Minibinder design against a DUF4258 domain-containing protein

Target, a DUF4258 domain-containing protein from unclassified Euryarchaeota: MLPFDIDEISIDVSKHFRNTWMRKWNWDQFDLREALREAYRVSRLGGMKWEVFVRKHGGKKLVIVYDAQTEEVFVITGAEG

Starting design, an 82-residue minibinder: QLLFYLDEEENFYLEDVAQEHGIPYPLDPNDPNFKEKVERLAEIVLKRYYEVREEPPSPENERLRRLLKAILFELYYLIVIF

Folding the sequences together gives this model.
Amino acid sequence: MLPFDIDEISIDVSKHFRNTWMRKWNWDQFDLREALREAYRVSRLGGMKWEVFVRKHGGKKLVIVYDAQTEEVFVITGAEG
Amino acid sequence: QLLFYLDEEENFYLEDVAQEHGIPYPLDPNDPNFKEKVERLAEIVLKRYYEVREEPPSPENERLRRLLKAILFELYYLIVIF
């Protein structure tokens, strides 16, 4: 279960994530939000860091920072599986 | 260069913050305390980001918010990969 309201949260991405994983997966911002909405596993890595596992044309992992004070999500990097 | 995606102004800002707090700059990835130093910088910059977000809107304020966010992204990336 995501620690934030997927319909209300502000989502931004690192240039690394945009230029590598989003390009590879052919995702835009809508695709990213929808992938997060369909997360099947969510784990806190410590502090504001989270791993979010999504299923969108195969299994993918997103590493994010969720700032509850500002209600912002920063997507830092990703991986397959 | 570790902070590859920072422009010149963003880099100067972070250098000034590091010097003010006794953190060597540029950051050395071979430093055994590298991750701790990156985390310290991120905390300092994040505090400033919160302060700026609480200020009234203005063109200068909006520019500073964008600059601080860009710096935070790069610091968060370093924390995640190291």

The site lay mostly on the target's strands, where the hydrophobic V63, V65, F74 and I76 were accompanied by the acidic D12, D67 and E72. It extended to loop residues such as M48, Q69 and T70, and to the helical K15, H16 and N19. All structures and outcomes here were computed, and none was measured in an experiment.

In the starting design, binder helix 3 laid F73, Y76, Y77 and V80 on the hydrophobic patch, while its K69 formed salt bridges with target D12 and E72. Helix 2 presented Y49, Y50 and R53 to the target stretch from D67 to E72, and binder loop residue Y5 met target K15, H16 and N19. Each step mutated the incumbent, meaning the best design so far, and was compared with it. Mutations always refer to the binder.

Step 1 was Y77S, and its predicted interface was far worse than the starting design's. On helix 3, the tyrosine had rested against target H16 and I76, whereas serine only grazed I76. The small side chain probably left that surface poorly covered. The mutation was dropped.

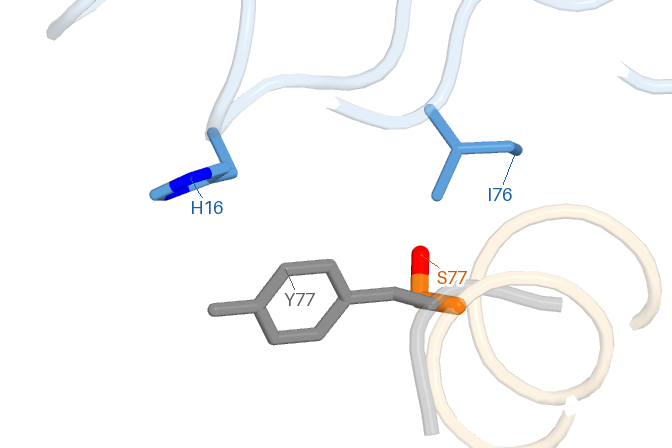
Y77S beside target H16 and I76, with the old side chain in gray, the new one in orange and target residues in blue. Here and below, any dashes link polar atoms that lie close in one sampled model; the text counts only contacts that most of the models share.

Step 2 checked Y77R+V80M in silico, and it looked like a large downgrade. Binder Y77 had contacted target H16 and I76, and V80 had contacted target V63 and I76. The variant could not be placed reliably on the target, so its contacts were unknown. Long, flexible side chains may have suited this patch poorly, but neither mutation could be blamed alone. Both were discarded.

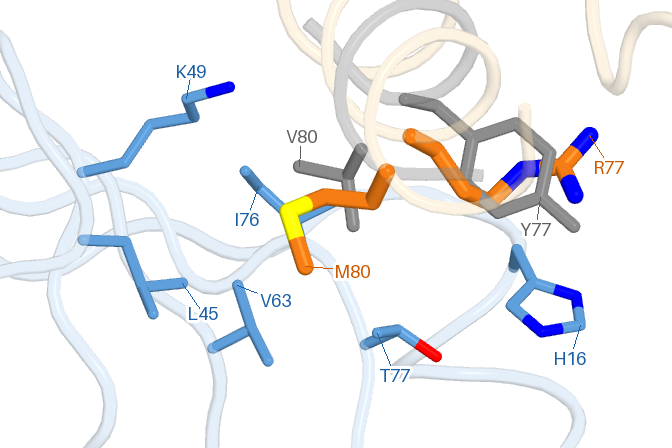
Y77R+V80M with target H16, L45, K49, V63, I76 and T77.

In step 3, the R53K variant was expected to keep roughly the incumbent's affinity. Lysine on helix 2 reproduced the arginine's packing against target T70 and its salt bridge with E72, suggesting that either positive side chain could serve. The incumbent retained R53.

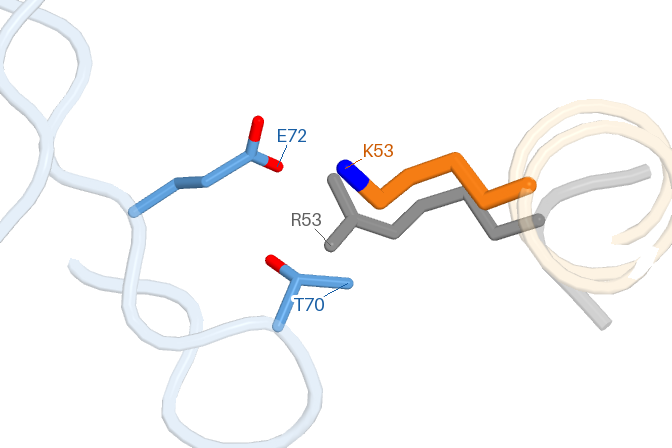
R53K next to target T70 and E72.

In step 4, I79F was predicted to weaken binding. The helix 3 isoleucine had only brushed target K49, and phenylalanine settled against it. The added contact did not explain the loss, and I79 stayed.

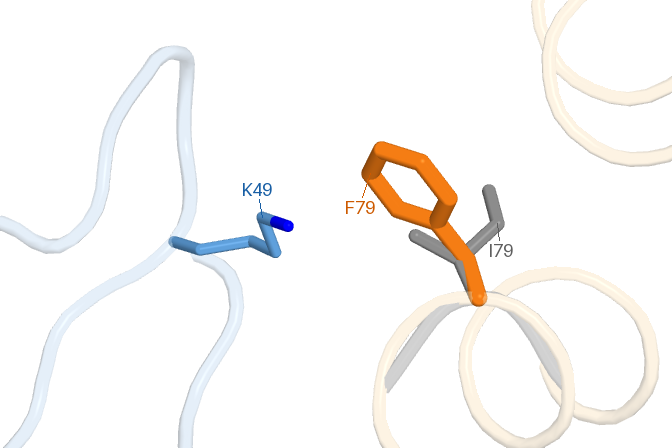
I79F next to target K49.

Step 5, A42T, appeared beneficial to modelled binding and became the incumbent. Neither alanine nor threonine at this helix 2 position made lasting contact with the target, but elsewhere binder E74 gained a hydrogen bond to target H16. The effect was presumably indirect, perhaps a small adjustment in how the binder's helices sat together.

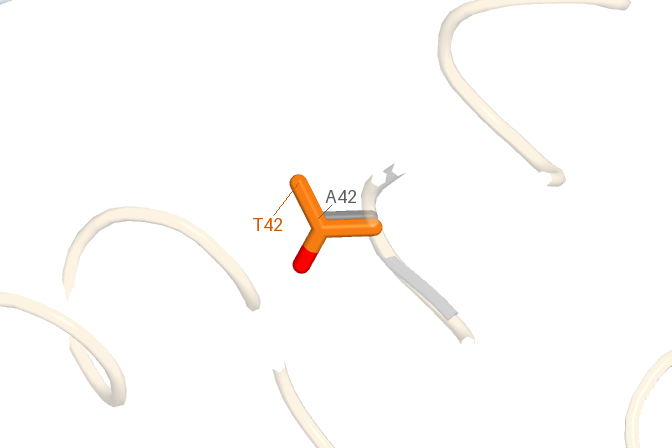
A42T, with no target residue near enough to be drawn.

Once Y50N+F73W was introduced in step 6, the computed interaction weakened sharply. On helix 2, Y50 had hydrogen-bonded to target D67 and lain against D67, Q69 and T70. On helix 3, F73 had spanned target D12, V13, S14, F74 and I76. No trustworthy arrangement of the complex emerged. Asparagine may have been too short or tryptophan too bulky, but the step could not separate the two, and the pair was rejected.

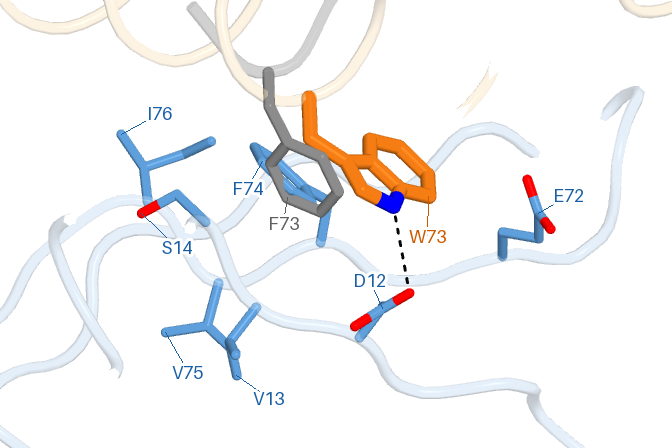
F73W among target D12, V13, S14, E72, F74, V75 and I76.

Step 7, E74H, gave a predicted interface far worse than the incumbent's. The helix 3 glutamate had hydrogen-bonded to target H16, while histidine found no stable partner on the target. Binder Y5 also lost its packing against target H16 and its hydrogen bond to N19. A carboxylate is a good acceptor for a histidine's hydrogen bond, and this one may have steadied the neighbouring contacts too. E74 was retained.

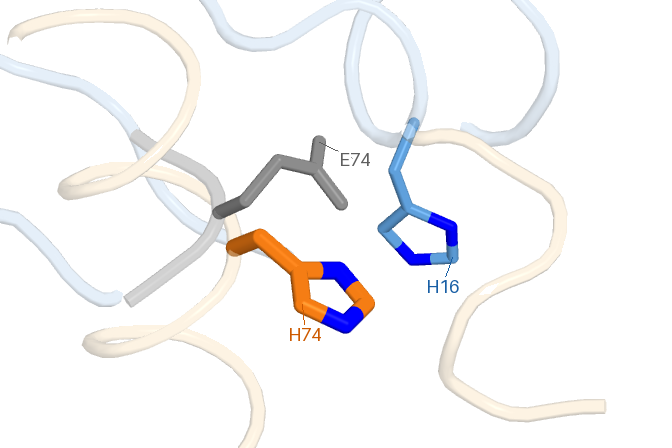
E74H beside target H16.

Step 8 checked Y76W in silico, and it looked like a large upgrade. The helix 3 tyrosine had been touching target M48, V65, F74 and I76, and tryptophan kept all but M48. Binder Y77 gained contact with target T77, while binder K69 lost its salt bridge to target E72 and binder V80 no longer leaned on target I76. The broader, less polar indole may have covered the hydrophobic strands better, although the contacts alone did not account for so large a gain. W76 joined T42 in the incumbent.

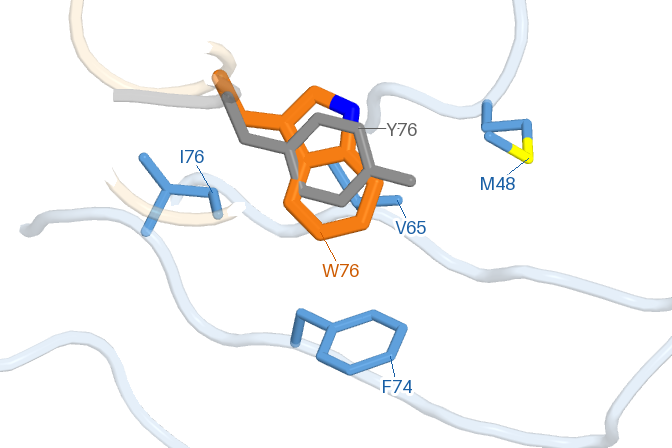
Y76W with target M48, V65, F74 and I76.

In step 9, the Y5D variant was expected to lose affinity. The loop tyrosine had packed against target K15 and H16 and hydrogen-bonded to N19. Aspartate made only a backbone hydrogen bond to K15, and the bond between binder E74 and target H16 disappeared as well. The short side chain apparently could not replace the ring's surface or reach, so Y5 stayed.

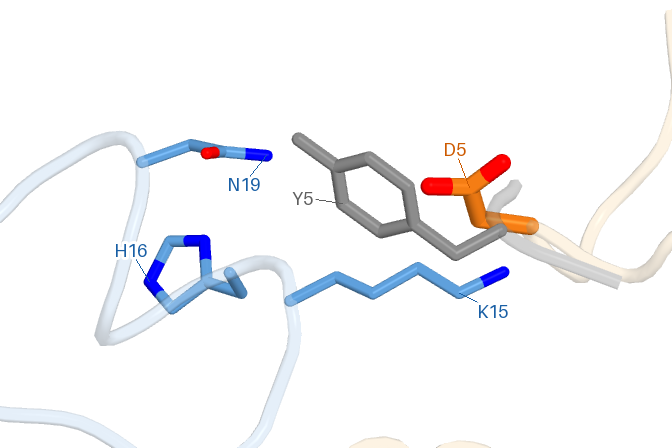
Y5D near target K15, H16 and N19.

In step 10, E74K+Y77S was predicted to weaken binding greatly. On helix 3, it reversed the charge of the residue bonded to target H16 and removed the ring covering target H16, I76 and T77. The resulting complex was too uncertain to interpret. Since Y77S alone had been very costly in step 1, the share due to E74K was unknown. Neither was kept.

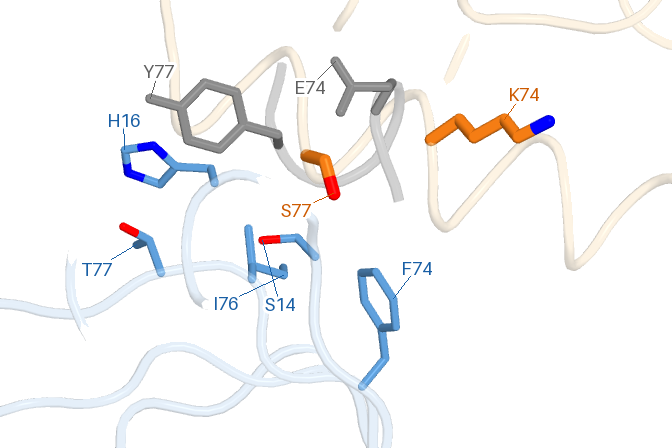
E74K+Y77S with target S14, H16, F74, I76 and T77.

Step 11, L46G+Y77S, appeared strongly detrimental to modelled binding. On helix 2, L46 had lightly touched target M48 and D67, and glycine made no lasting contact. S77 still met target H16, but traded the tyrosine's packing against I76 and T77 for hydrogen bonds to target S14 and the I76 backbone. Binder E10 and E74 gained contacts with target K15, while binder Y5 lost its bond to target N19 and binder Y49 lost its hold on target E72. The new polar contacts evidently did not make up the difference, and glycine may also have loosened the helix. The incumbent stood.

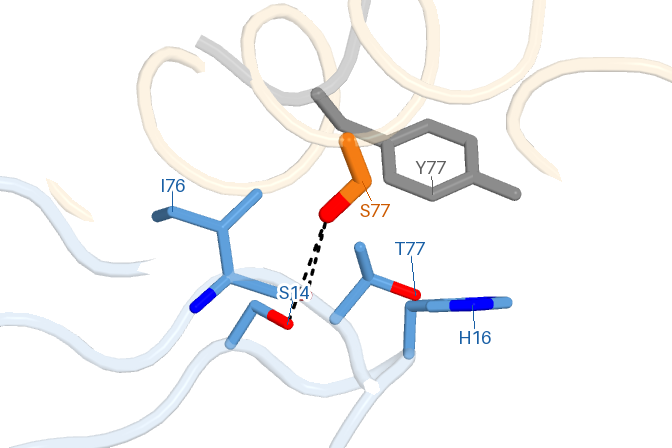
Y77S with target S14, H16, I76 and T77.

Once Y50R+R66Q was introduced in step 12, the computed interaction strengthened, and both mutations were carried forward. At position 50 on helix 2, arginine turned the hydrogen bond with target D67 into a salt bridge and added a hydrogen bond to Q69, giving up the contact with T70. Nearby, binder L46 gained packing against target M48, binder Y49 reached target F74, and binder R53 bonded to the backbone of target T70. Position 66 on helix 3 had no steady target contact before or after. Charge pairing at R50 was thus the likelier cause, though it was never tested alone.

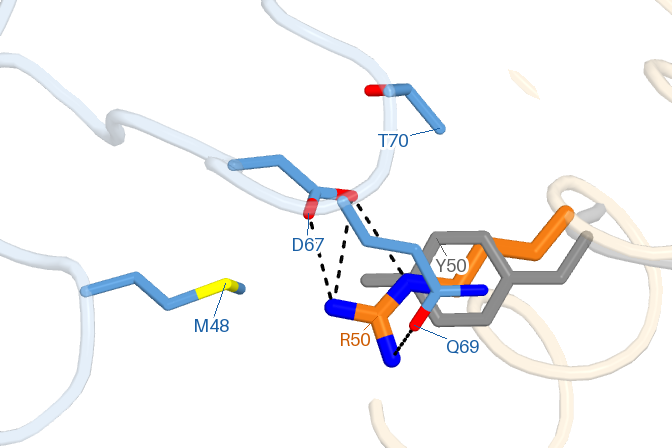
Y50R with target M48, D67, Q69 and T70.

Step 13, Y5M, gave a predicted interface worse than the incumbent's. Methionine in the loop held none of the tyrosine's contacts with target K15, H16 and N19, and it was dropped. Together with Y5D, this suggested that the position benefited from a ring for packing combined with a hydroxyl for hydrogen bonding.

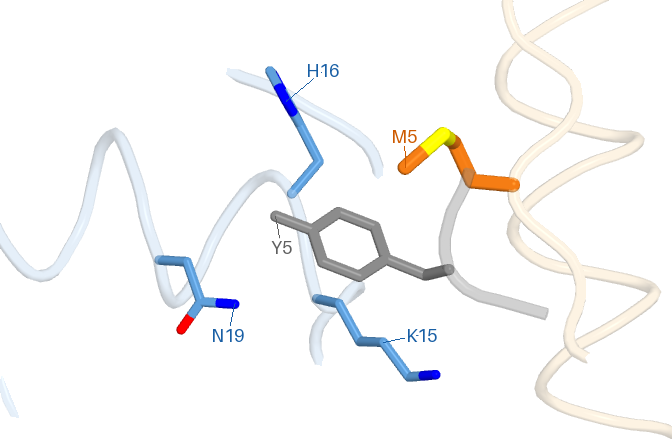
Y5M near target K15, H16 and N19.

Step 14 checked R50Y+V80T in silico, and it looked like a downgrade. Tyrosine resumed its earlier contacts with target D67, Q69 and T70, but the salt bridge went, as did the contacts that binder L46, Y49 and R53 had gained in step 12. On helix 3, valine had sat against target V63, whereas the more polar threonine only skimmed K49, V63, I76 and T77. Either change could have contributed, and neither was adopted.

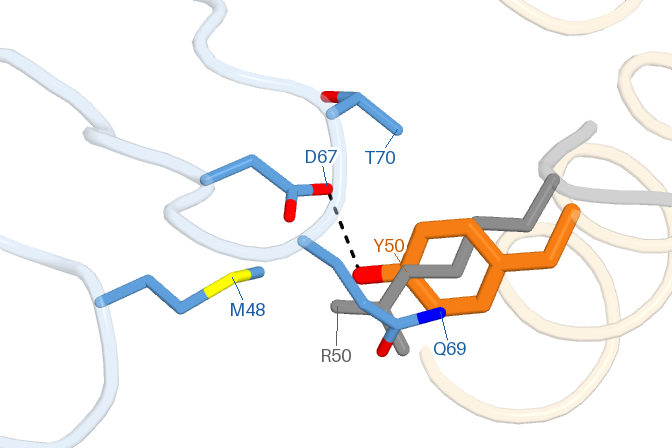
R50Y with target M48, D67, Q69 and T70.

In step 15, the R50I+Y77F variant was expected to lose a great deal of affinity. Isoleucine on helix 2 gave up the salt bridge to target D67 and the hydrogen bond to Q69, which it now scarcely reached. Phenylalanine on helix 3 preserved the packing against target H16, I76 and T77. The contacts pointed to position 50, although a role for the missing tyrosine hydroxyl could not be excluded. The pair was discarded.

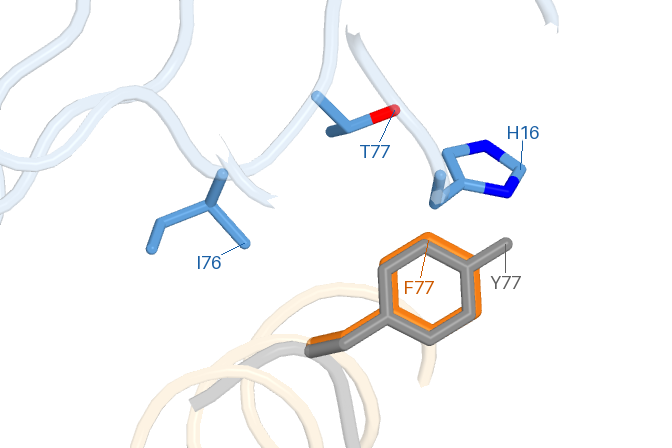
Y77F beside target H16, I76 and T77.

In step 16, R53K+Q66D was predicted to leave binding about unchanged. Lysine on helix 2 kept the salt bridge and packing with target E72, and rested against T70 instead of bonding to its backbone. Position 66 on helix 3 again had no steady partner on the target. The result echoed step 3, and the incumbent was retained.

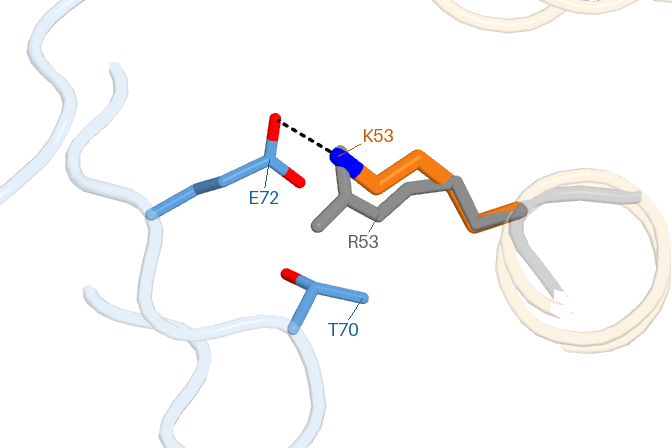
R53K alongside target T70 and E72.

The best design was the one from step 12, carrying A42T+Y50R+R66Q+Y76W. It was predicted to bind far better than the starting design, and its interface was modelled with confidence.

Final sequence: QLLFYLDEEENFYLEDVAQEHGIPYPLDPNDPNFKEKVERLTEIVLKRYREVREEPPSPENERLRQLLKAILFELWYLIVIF

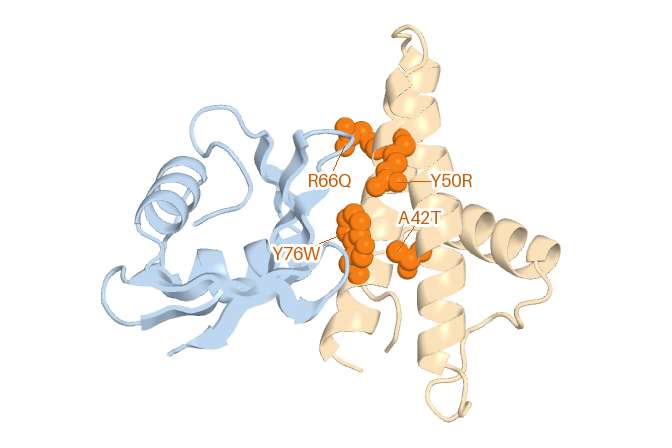
The whole final complex, with the target in pale blue, the binder in pale orange and the side chains that differ from the start as orange spheres.

Against this target, the predictions favored an aromatic face on helix 3 covering the hydrophobic strands. Tryptophan at binder position 76, over target V65, F74 and I76, gave the largest gain, and position 77 appeared to need a ring against target H16, I76 and T77. Binder F73 and V80 completed that face, though each was only mutated as part of a pair. Isoleucine was preferred to phenylalanine at position 79.

Around that core, the predictions favored positive side chains facing the target's acids: binder R50 at target D67, and arginine or lysine at position 53 for target E72. Binder K69 and Y49, never varied, engaged target D12 and E72 respectively. Target H16 and its helical neighbours were best served by tyrosine at binder position 5 and glutamate at 74. Away from the interface, T42 seemed to help indirectly, and position 66 appeared tolerant. The changes to avoid were shrinking Y77 to serine, replacing Y5 or E74 with residues that lost contact with target H16, and probably removing the positive charge opposite target D67.